Reshaping a minibinder against a RusA family nuclease

Our target is a RusA family crossover junction endodeoxyribonuclease from Eubacteriales: MEAKFTIPGRAIPKARPRVTRAGYAYTPRTTQQFEQLVRIAYKNQCGNFEFPKGAPLLMNIEFCFEPPKSWPKQKREKAIQRKKYPTARPDLDNLWKAVADALNGIAYNDDSQIVAVTCRKVYGEKYRSNVQIATLNY

We start from this minibinder of 88 residues: MSKPLYSDKLLAFIVFVDKNGEVKRAMLRGDDGEVFVHVILKPFTKEIAEQVAEIYGADVYYVSEENFGKSDEEIAKIAIAEVKKRKQ

Folding the sequences together gives this model.
Amino acid sequence: MEAKFTIPGRAIPKARPRVTRAGYAYTPRTTQQFEQLVRIAYKNQCGNFEFPKGAPLLMNIEFCFEPPKSWPKQKREKAIQRKKYPTARPDLDNLWKAVADALNGIAYNDDSQIVAVTCRKVYGEKYRSNVQIATLNY
Amino acid sequence: MSKPLYSDKLLAFIVFVDKNGEVKRAMLRGDDGEVFVHVILKPFTKEIAEQVAEIYGADVYYVSEENFGKSDEEIAKIAIAEVKKRKQ
Repeated sequence: MEAKFTIPGRAIPKARPRVTRAGYAYTPRTTQQFEQLVRIAYKNQCGNFEFPKGAPLLMNIEFCFEPPKSWPKQKREKAIQRKKYPTARPDLDNLWKAVADALNGIAYNDDSQIVAVTCRKVYGEKYRSNVQIATLNY
Repeated sequence: MSKPLYSDKLLAFIVFVDKNGEVKRAMLRGDDGEVFVHVILKPFTKEIAEQVAEIYGADVYYVSEENFGKSDEEIAKIAIAEVKKRKQ
């Protein structure tokens, strides 16, 4: 079993909740917006498909970033041609966690079902994230 | 099964196995210098490693404990060379 979909826009890492002066915790707006993009993209491209409860899953993600606009044209072209790779923050660990958390109760019952993650950051012409989720047979 | 996410690339799924047969870590490498982060959240077996490699469109390369001291770059070079031989 597998699901594939593409998330438009810039990937935003999982952020720590912030605390107000009144002591209430909240999630920053940009993190909420990315997580909503993940959910919308999944529903539009995969519909109501849900992996079986307790099924062990592999998650596979390519996070595509636009090269900085401040770079010279030649440097940006080399990056898009995959001759350069993104090395700056955010860390891949926080990026895939944002995707996995957003899909809880939608693609699968709980992200604890994910037994392995493979991901990378690349440069490309547009911000987007290509996602594949597949079952493993134990 | 649908086309793997990386189907147009030569990929080695490099699996580090200690003397007891336990998988300690893994990494995914391409012959064009591409580097992938691979995170294992539960223990792997060799059977699971083969399934994962099939999903990626990669060939498995096992690293024995005596070679754990080598750099990831050196191991990746060896693994890609071996995978190329298998693809003939």

Nothing here is measured in an experiment; structures and binding effects alike are computational predictions.

The site is the edge of a target sheet. The binder's third strand and the following loop pair with the backbone of target V115, V117 and C119, while its first helix lies over target L58, L136 and Y138. Each trial makes substitutions in the best design so far, which I call the incumbent.

We begin with L41Q. Binder L41, in the loop after the pairing strand, rests against target W96, I114 and V115. My guess, from the prediction, is that L41Q leaves binding about unchanged. Glutamine keeps the backbone pairing with V115 and gives up the W96 contact, but a hydrogen bond to the I114 backbone may compensate. We keep leucine.

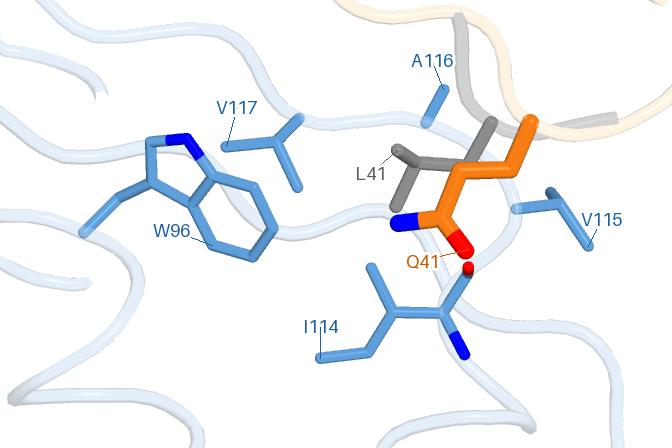
Binder L41Q beside target W96, I114 and V115, with the old side chain gray, the new one orange and target residues blue. Here and below, any dashes link polar atoms that lie close in one sampled model; the text goes by what most predictions agree on, which may be fewer bonds.

Next door is K42L. This loop lysine touches target V115 and pairs with its backbone. The variant shows a predicted loss in affinity, so lysine stays. The modelled binder finds no reliable position on the target, which leaves no contacts to explain the loss.

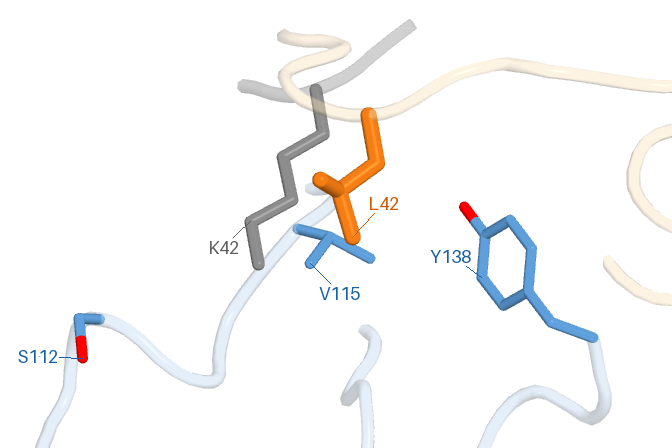
Binder K42L with target S112, V115 and Y138.

Now take V39W/F44I. Binder V39, on the pairing strand, makes a backbone hydrogen bond with target V117, while loop residue F44 only grazes target A116 and Y138. What this pair does to predicted binding is improve it, and it becomes the incumbent. W39 keeps the pairing and spreads across target L92, D93, W96, V117 and C119; I44 remains peripheral. Covering that largely nonpolar patch with an indole ring is the likely benefit, though the substitutions are not separated here.

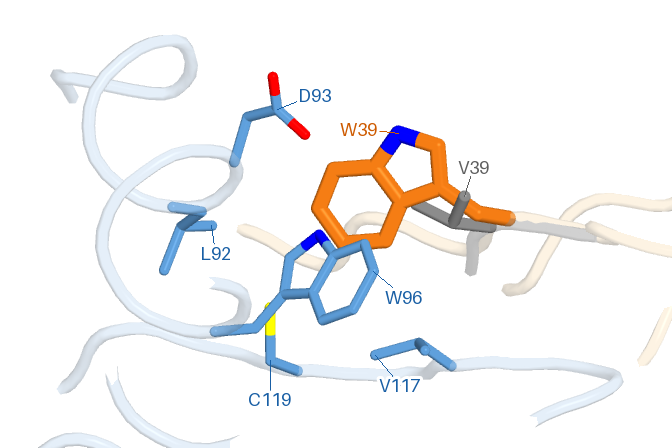
Binder V39W among target L92, D93, W96, V117 and C119.

E34K/I44L changes two binder loops. E34 forms salt bridges with target R82 and R120, and I44 brushes target V115 and Y138. In the model, the pair renders the binder far less sticky, and we discard it. K34 has only a backbone hydrogen bond to target Y85, L44 makes no lasting contact, and binder L41 loses target W96 and I114. Putting a positive charge beside the arginines plausibly hurts, although I44L may contribute.

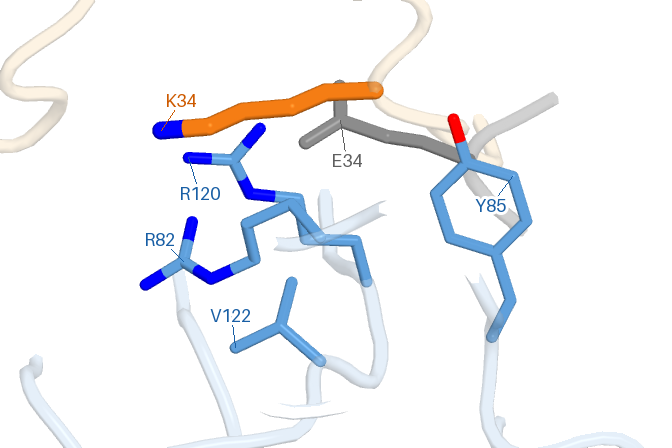
Binder E34K near target R82, Y85 and R120.

With W39K, we replace just the tryptophan lying across the target patch around L92 and W96. I expect from the calculation that this weakens binding, so W39 remains. Lysine keeps the backbone pairing and forms a salt bridge with target D93, but the broad packing disappears. A charge pair apparently cannot repay the loss of so much nonpolar contact.

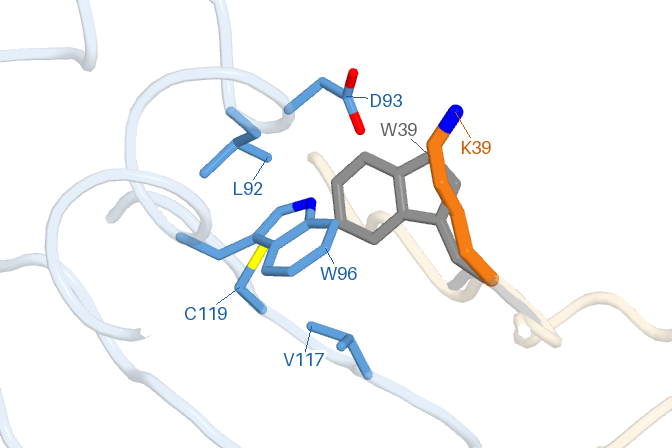
Binder W39K facing target L92, D93 and W96.

W39I/Y56F alters the same tryptophan along with binder Y56, a helix residue that touches target L58 and N60 and hydrogen bonds to T118. Against the target, this variant gives a computed loss in affinity and is set aside. The I39 side chain reaches only W96, while F56 keeps its packing without the hydrogen bonds. Less coverage at position 39 would fit the lysine result, but either substitution could be responsible.

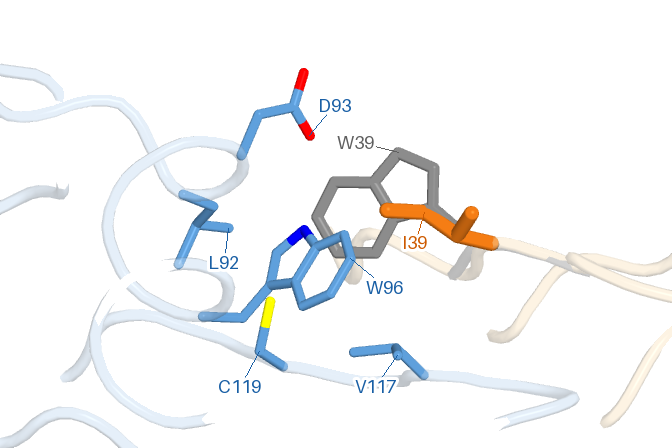
Binder W39I with target L92, W96 and V117.

S2A/Y56F removes two binder hydroxyl groups. S2, near the amino terminus, hydrogen bonds to target E2 and K4, and Y56 does so to target T118. The predicted effect on binding is to reduce it sharply, and the incumbent stands. No dependable arrangement of the complex emerges, so I cannot divide the blame.

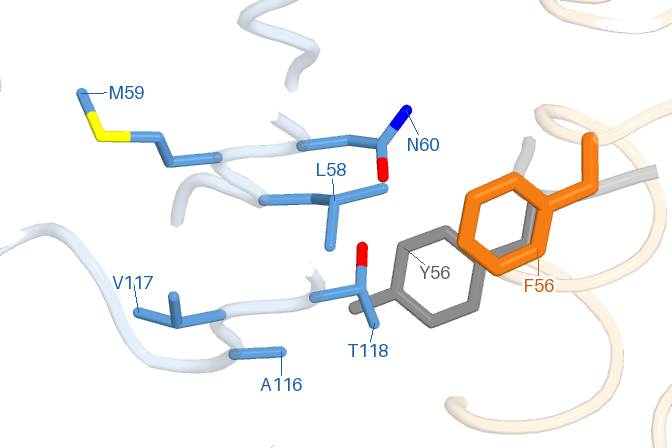
Binder Y56F beside target L58, N60 and T118.

Consider G33S/Q51H. Binder G33 is a loop residue just within reach of target Y85; Q51, on the helix, lies against target N137 and hydrogen bonds to its backbone. These substitutions leave the modelled binder much less sticky, and neither is kept. Its placement becomes uncertain. The loop may need glycine's flexibility, or histidine may fail to reproduce glutamine's bond.

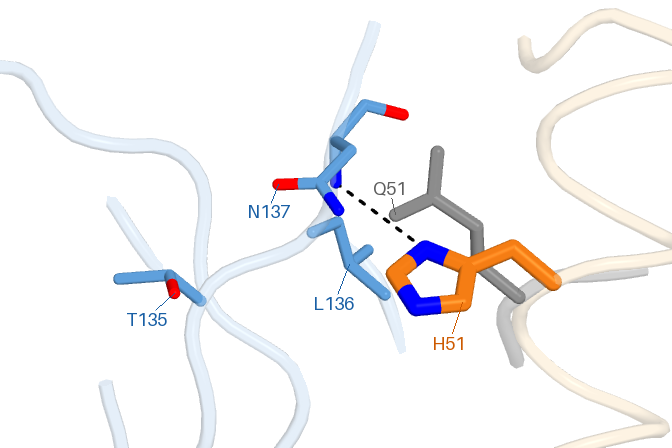
Binder Q51H alongside target T135, L136 and N137.

Y56E puts a carboxylate on the helix, where the tyrosine meets target L58, N60 and T118. My reading of the prediction is that it strengthens binding greatly, and we carry it forward. E56 still hydrogen bonds to T118 but leaves L58 and N60. Elsewhere, binder Y6 gains a hydrogen bond to the T118 backbone, and binder K9 and E34 gain bonds to target Y85, though E34 loses target R82. Perhaps removing the ring lets neighbouring loops settle more favorably.

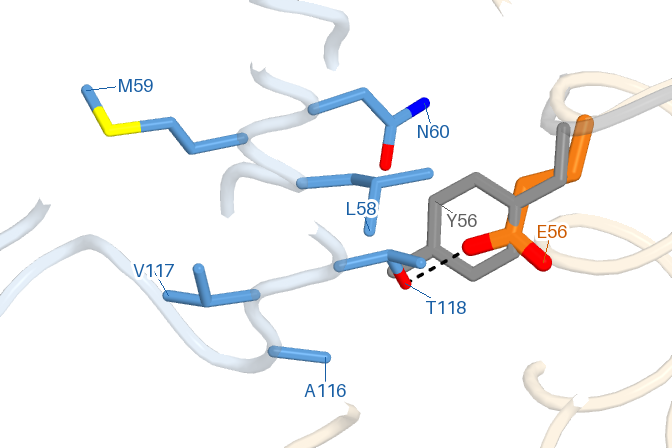
Binder Y56E with target L58, N60 and T118.

In L5F/I55R, binder L5 belongs to the amino-terminal loop and contacts target N60, I61, N130 and Q132, while helix residue I55 sits on target L58 and A134. The variant comes out with a loss in predicted affinity, and we drop it. F5 adds target E62 and R55 bonds to the target T135 backbone, yet binder M1, S2 and Y6 all lose interactions. The larger side chains may disturb more than they add.

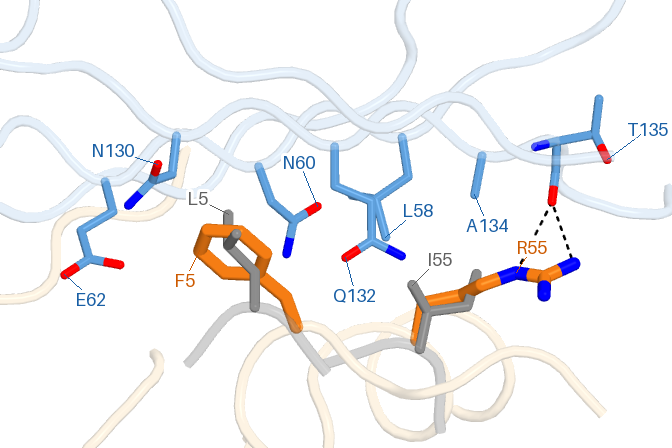
Binder L5F/I55R amid target L58, N60, E62, Q132, A134 and T135.

We turn to L41D/E56K. Binder L41 leans on target W96, I114 and V115, and E56 hydrogen bonds to target T118. What this does to computed binding, relative to the incumbent, is cut it severely, so both are rejected. There is no trustworthy complex to inspect. Aspartate may be costly on a nonpolar patch that accepted neutral glutamine, and reversing the charge at position 56 could also matter.

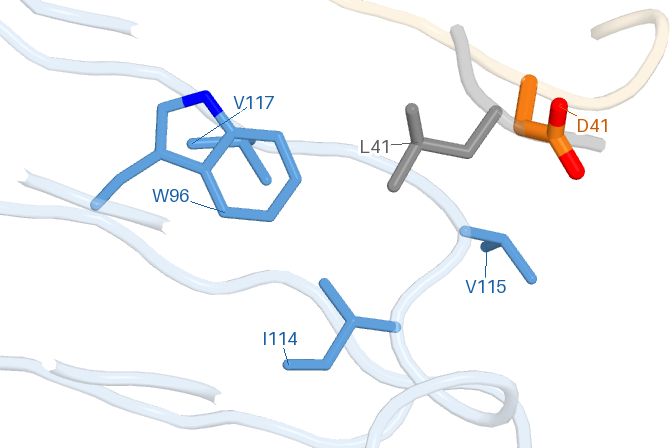
Binder L41D near target W96, I114 and V115.

V37E/E56V again replaces the glutamate at target T118, together with strand residue V37, which touches target L92 and pairs with C119. In the model, the binder is about as sticky as before, and the incumbent stays. E37 preserves both interactions. V56 lies against target N60 and T118 without a hydrogen bond, suggesting that glutamate's charge and bond are not essential, at least in this combination.

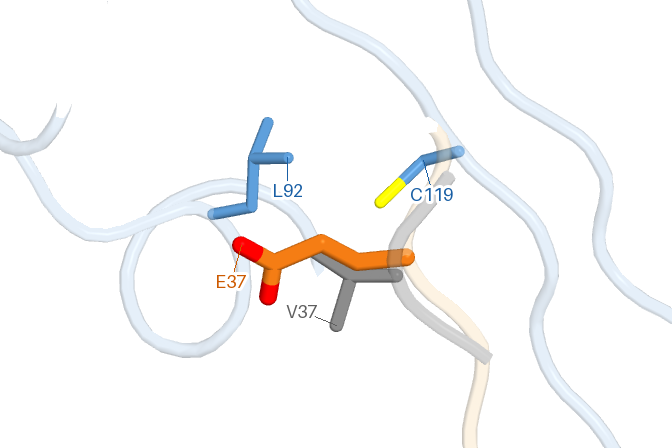
Binder V37E beside target L92 and C119.

Both substitutions in I48R/V52S fall on the binder helix, where I48 meets target Y138 and V52 meets target L58 and L136. My expectation from the model is that they weaken binding badly, and we keep neither. The binder can no longer be placed with confidence. A charge and a small polar group probably spoil a hydrophobic face, though their separate effects are unknown.

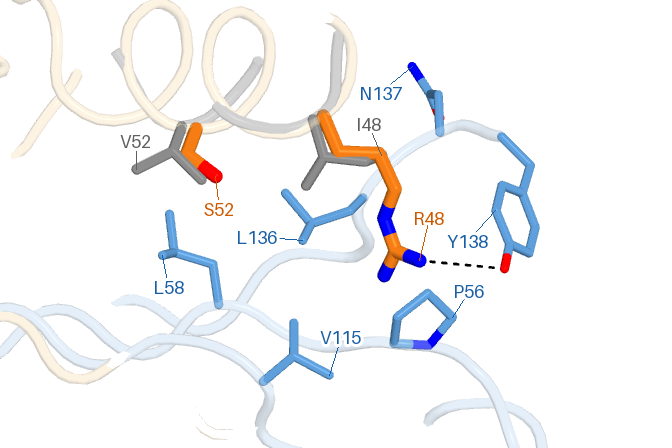
Binder I48R/V52S opposite target L58, L136 and Y138.

K3F/D32W brings aromatic rings into two binder loops. K3 bonds through its backbone to target K4, and D32 scarcely reaches target Y85. Evaluated against the target, the variant has a large predicted loss in affinity and goes no further. F3 contacts target K4 and Q132, and W32 remains marginal. Binder S2 loses its bonds to target E2 and K4, and binder Y6 its bond to target I61, so a disturbed amino-terminal loop is one possible cause.

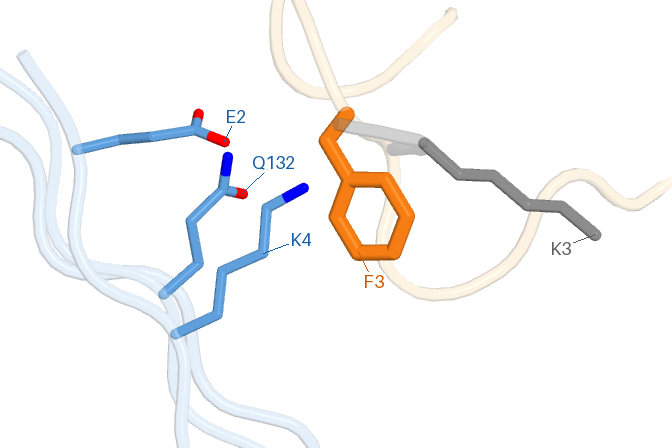
Binder K3F with target E2, K4 and Q132.

Now consider F36Q/Q51R. Binder F36, just before the pairing strand, rests on target T118 and R120; helix residue Q51 bonds to the backbone of target N137. The effect on modelled binding is a steep reduction, leaving the incumbent in place. Without a credible bound structure, I can only suggest that the lost ring, the altered hydrogen bonding, or both are responsible.

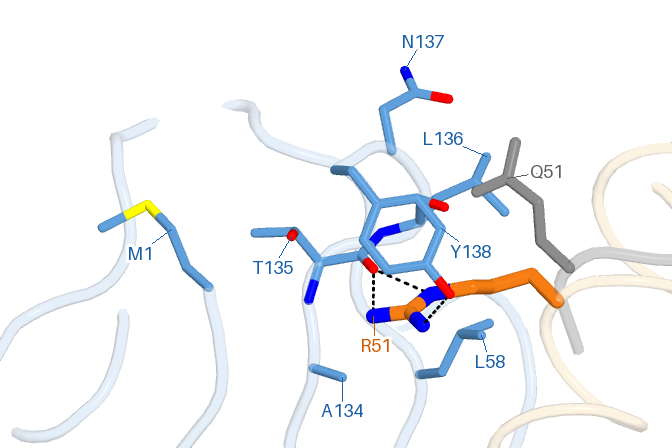
Binder Q51R near target L136, N137 and Y138.

A12V/V37T changes two binder strands. A12, on the first, has no persistent target contact, while V37 touches target L92 and pairs with C119. The pair renders the binder stickier in the prediction and becomes the incumbent. T37 keeps the pairing but loses L92, and V12 still has no steady contact. The contacts do not explain this gain; an effect within the binder's own fold is possible.

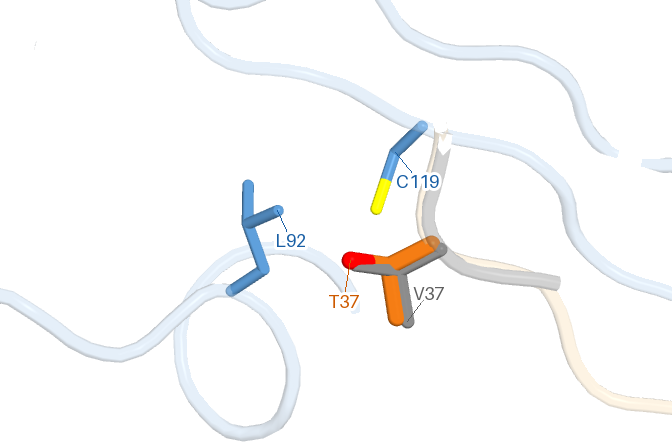
Binder V37T beside target L92 and C119.

That makes A12V/V37T/V39W/F44I/Y56E the best design overall, with a confidently modelled interface and far better predicted binding than the start. Its sequence is: MSKPLYSDKLLVFIVFVDKNGEVKRAMLRGDDGEVFTHWILKPITKEIAEQVAEIEGADVYYVSEENFGKSDEEIAKIAIAEVKKRKQ

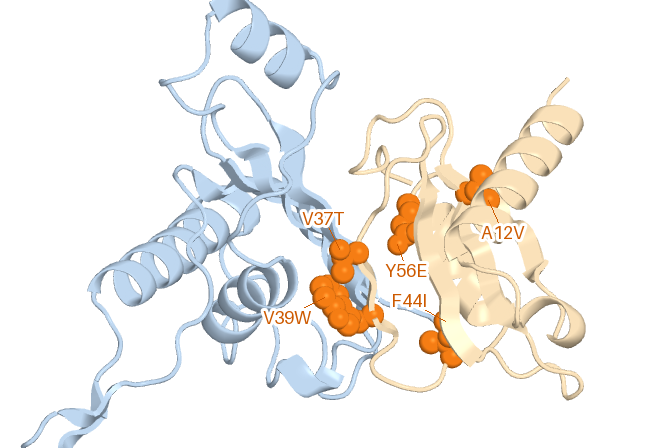
The whole final complex, with the target pale blue, the binder pale orange and side chains that differ from the start as orange spheres.

So what does this target want? The predictions favor backbone pairing from binder positions 37, 39, 41 and 42 to target C119, V117 and V115, with a broad aromatic side chain at 39 covering the patch around target L92 and W96. Binder position 41 takes leucine or glutamine, 42 prefers lysine to leucine, and 37 tolerates polar residues in the combinations tried. At 56, facing target T118, glutamate is much preferred to tyrosine, and valine's showing alongside V37E hints that smaller size matters.

On the less certain evidence of paired substitutions, the predictions also favor a binder with nonpolar helix residues at 48, 52 and 55, glutamine at 51, phenylalanine at 36, and an acid at 34 beside target R120. They argue against lysine at 34 or 56, aspartate at 41, and new bulky rings in the amino-terminal loop, where added packing comes with lost hydrogen bonds.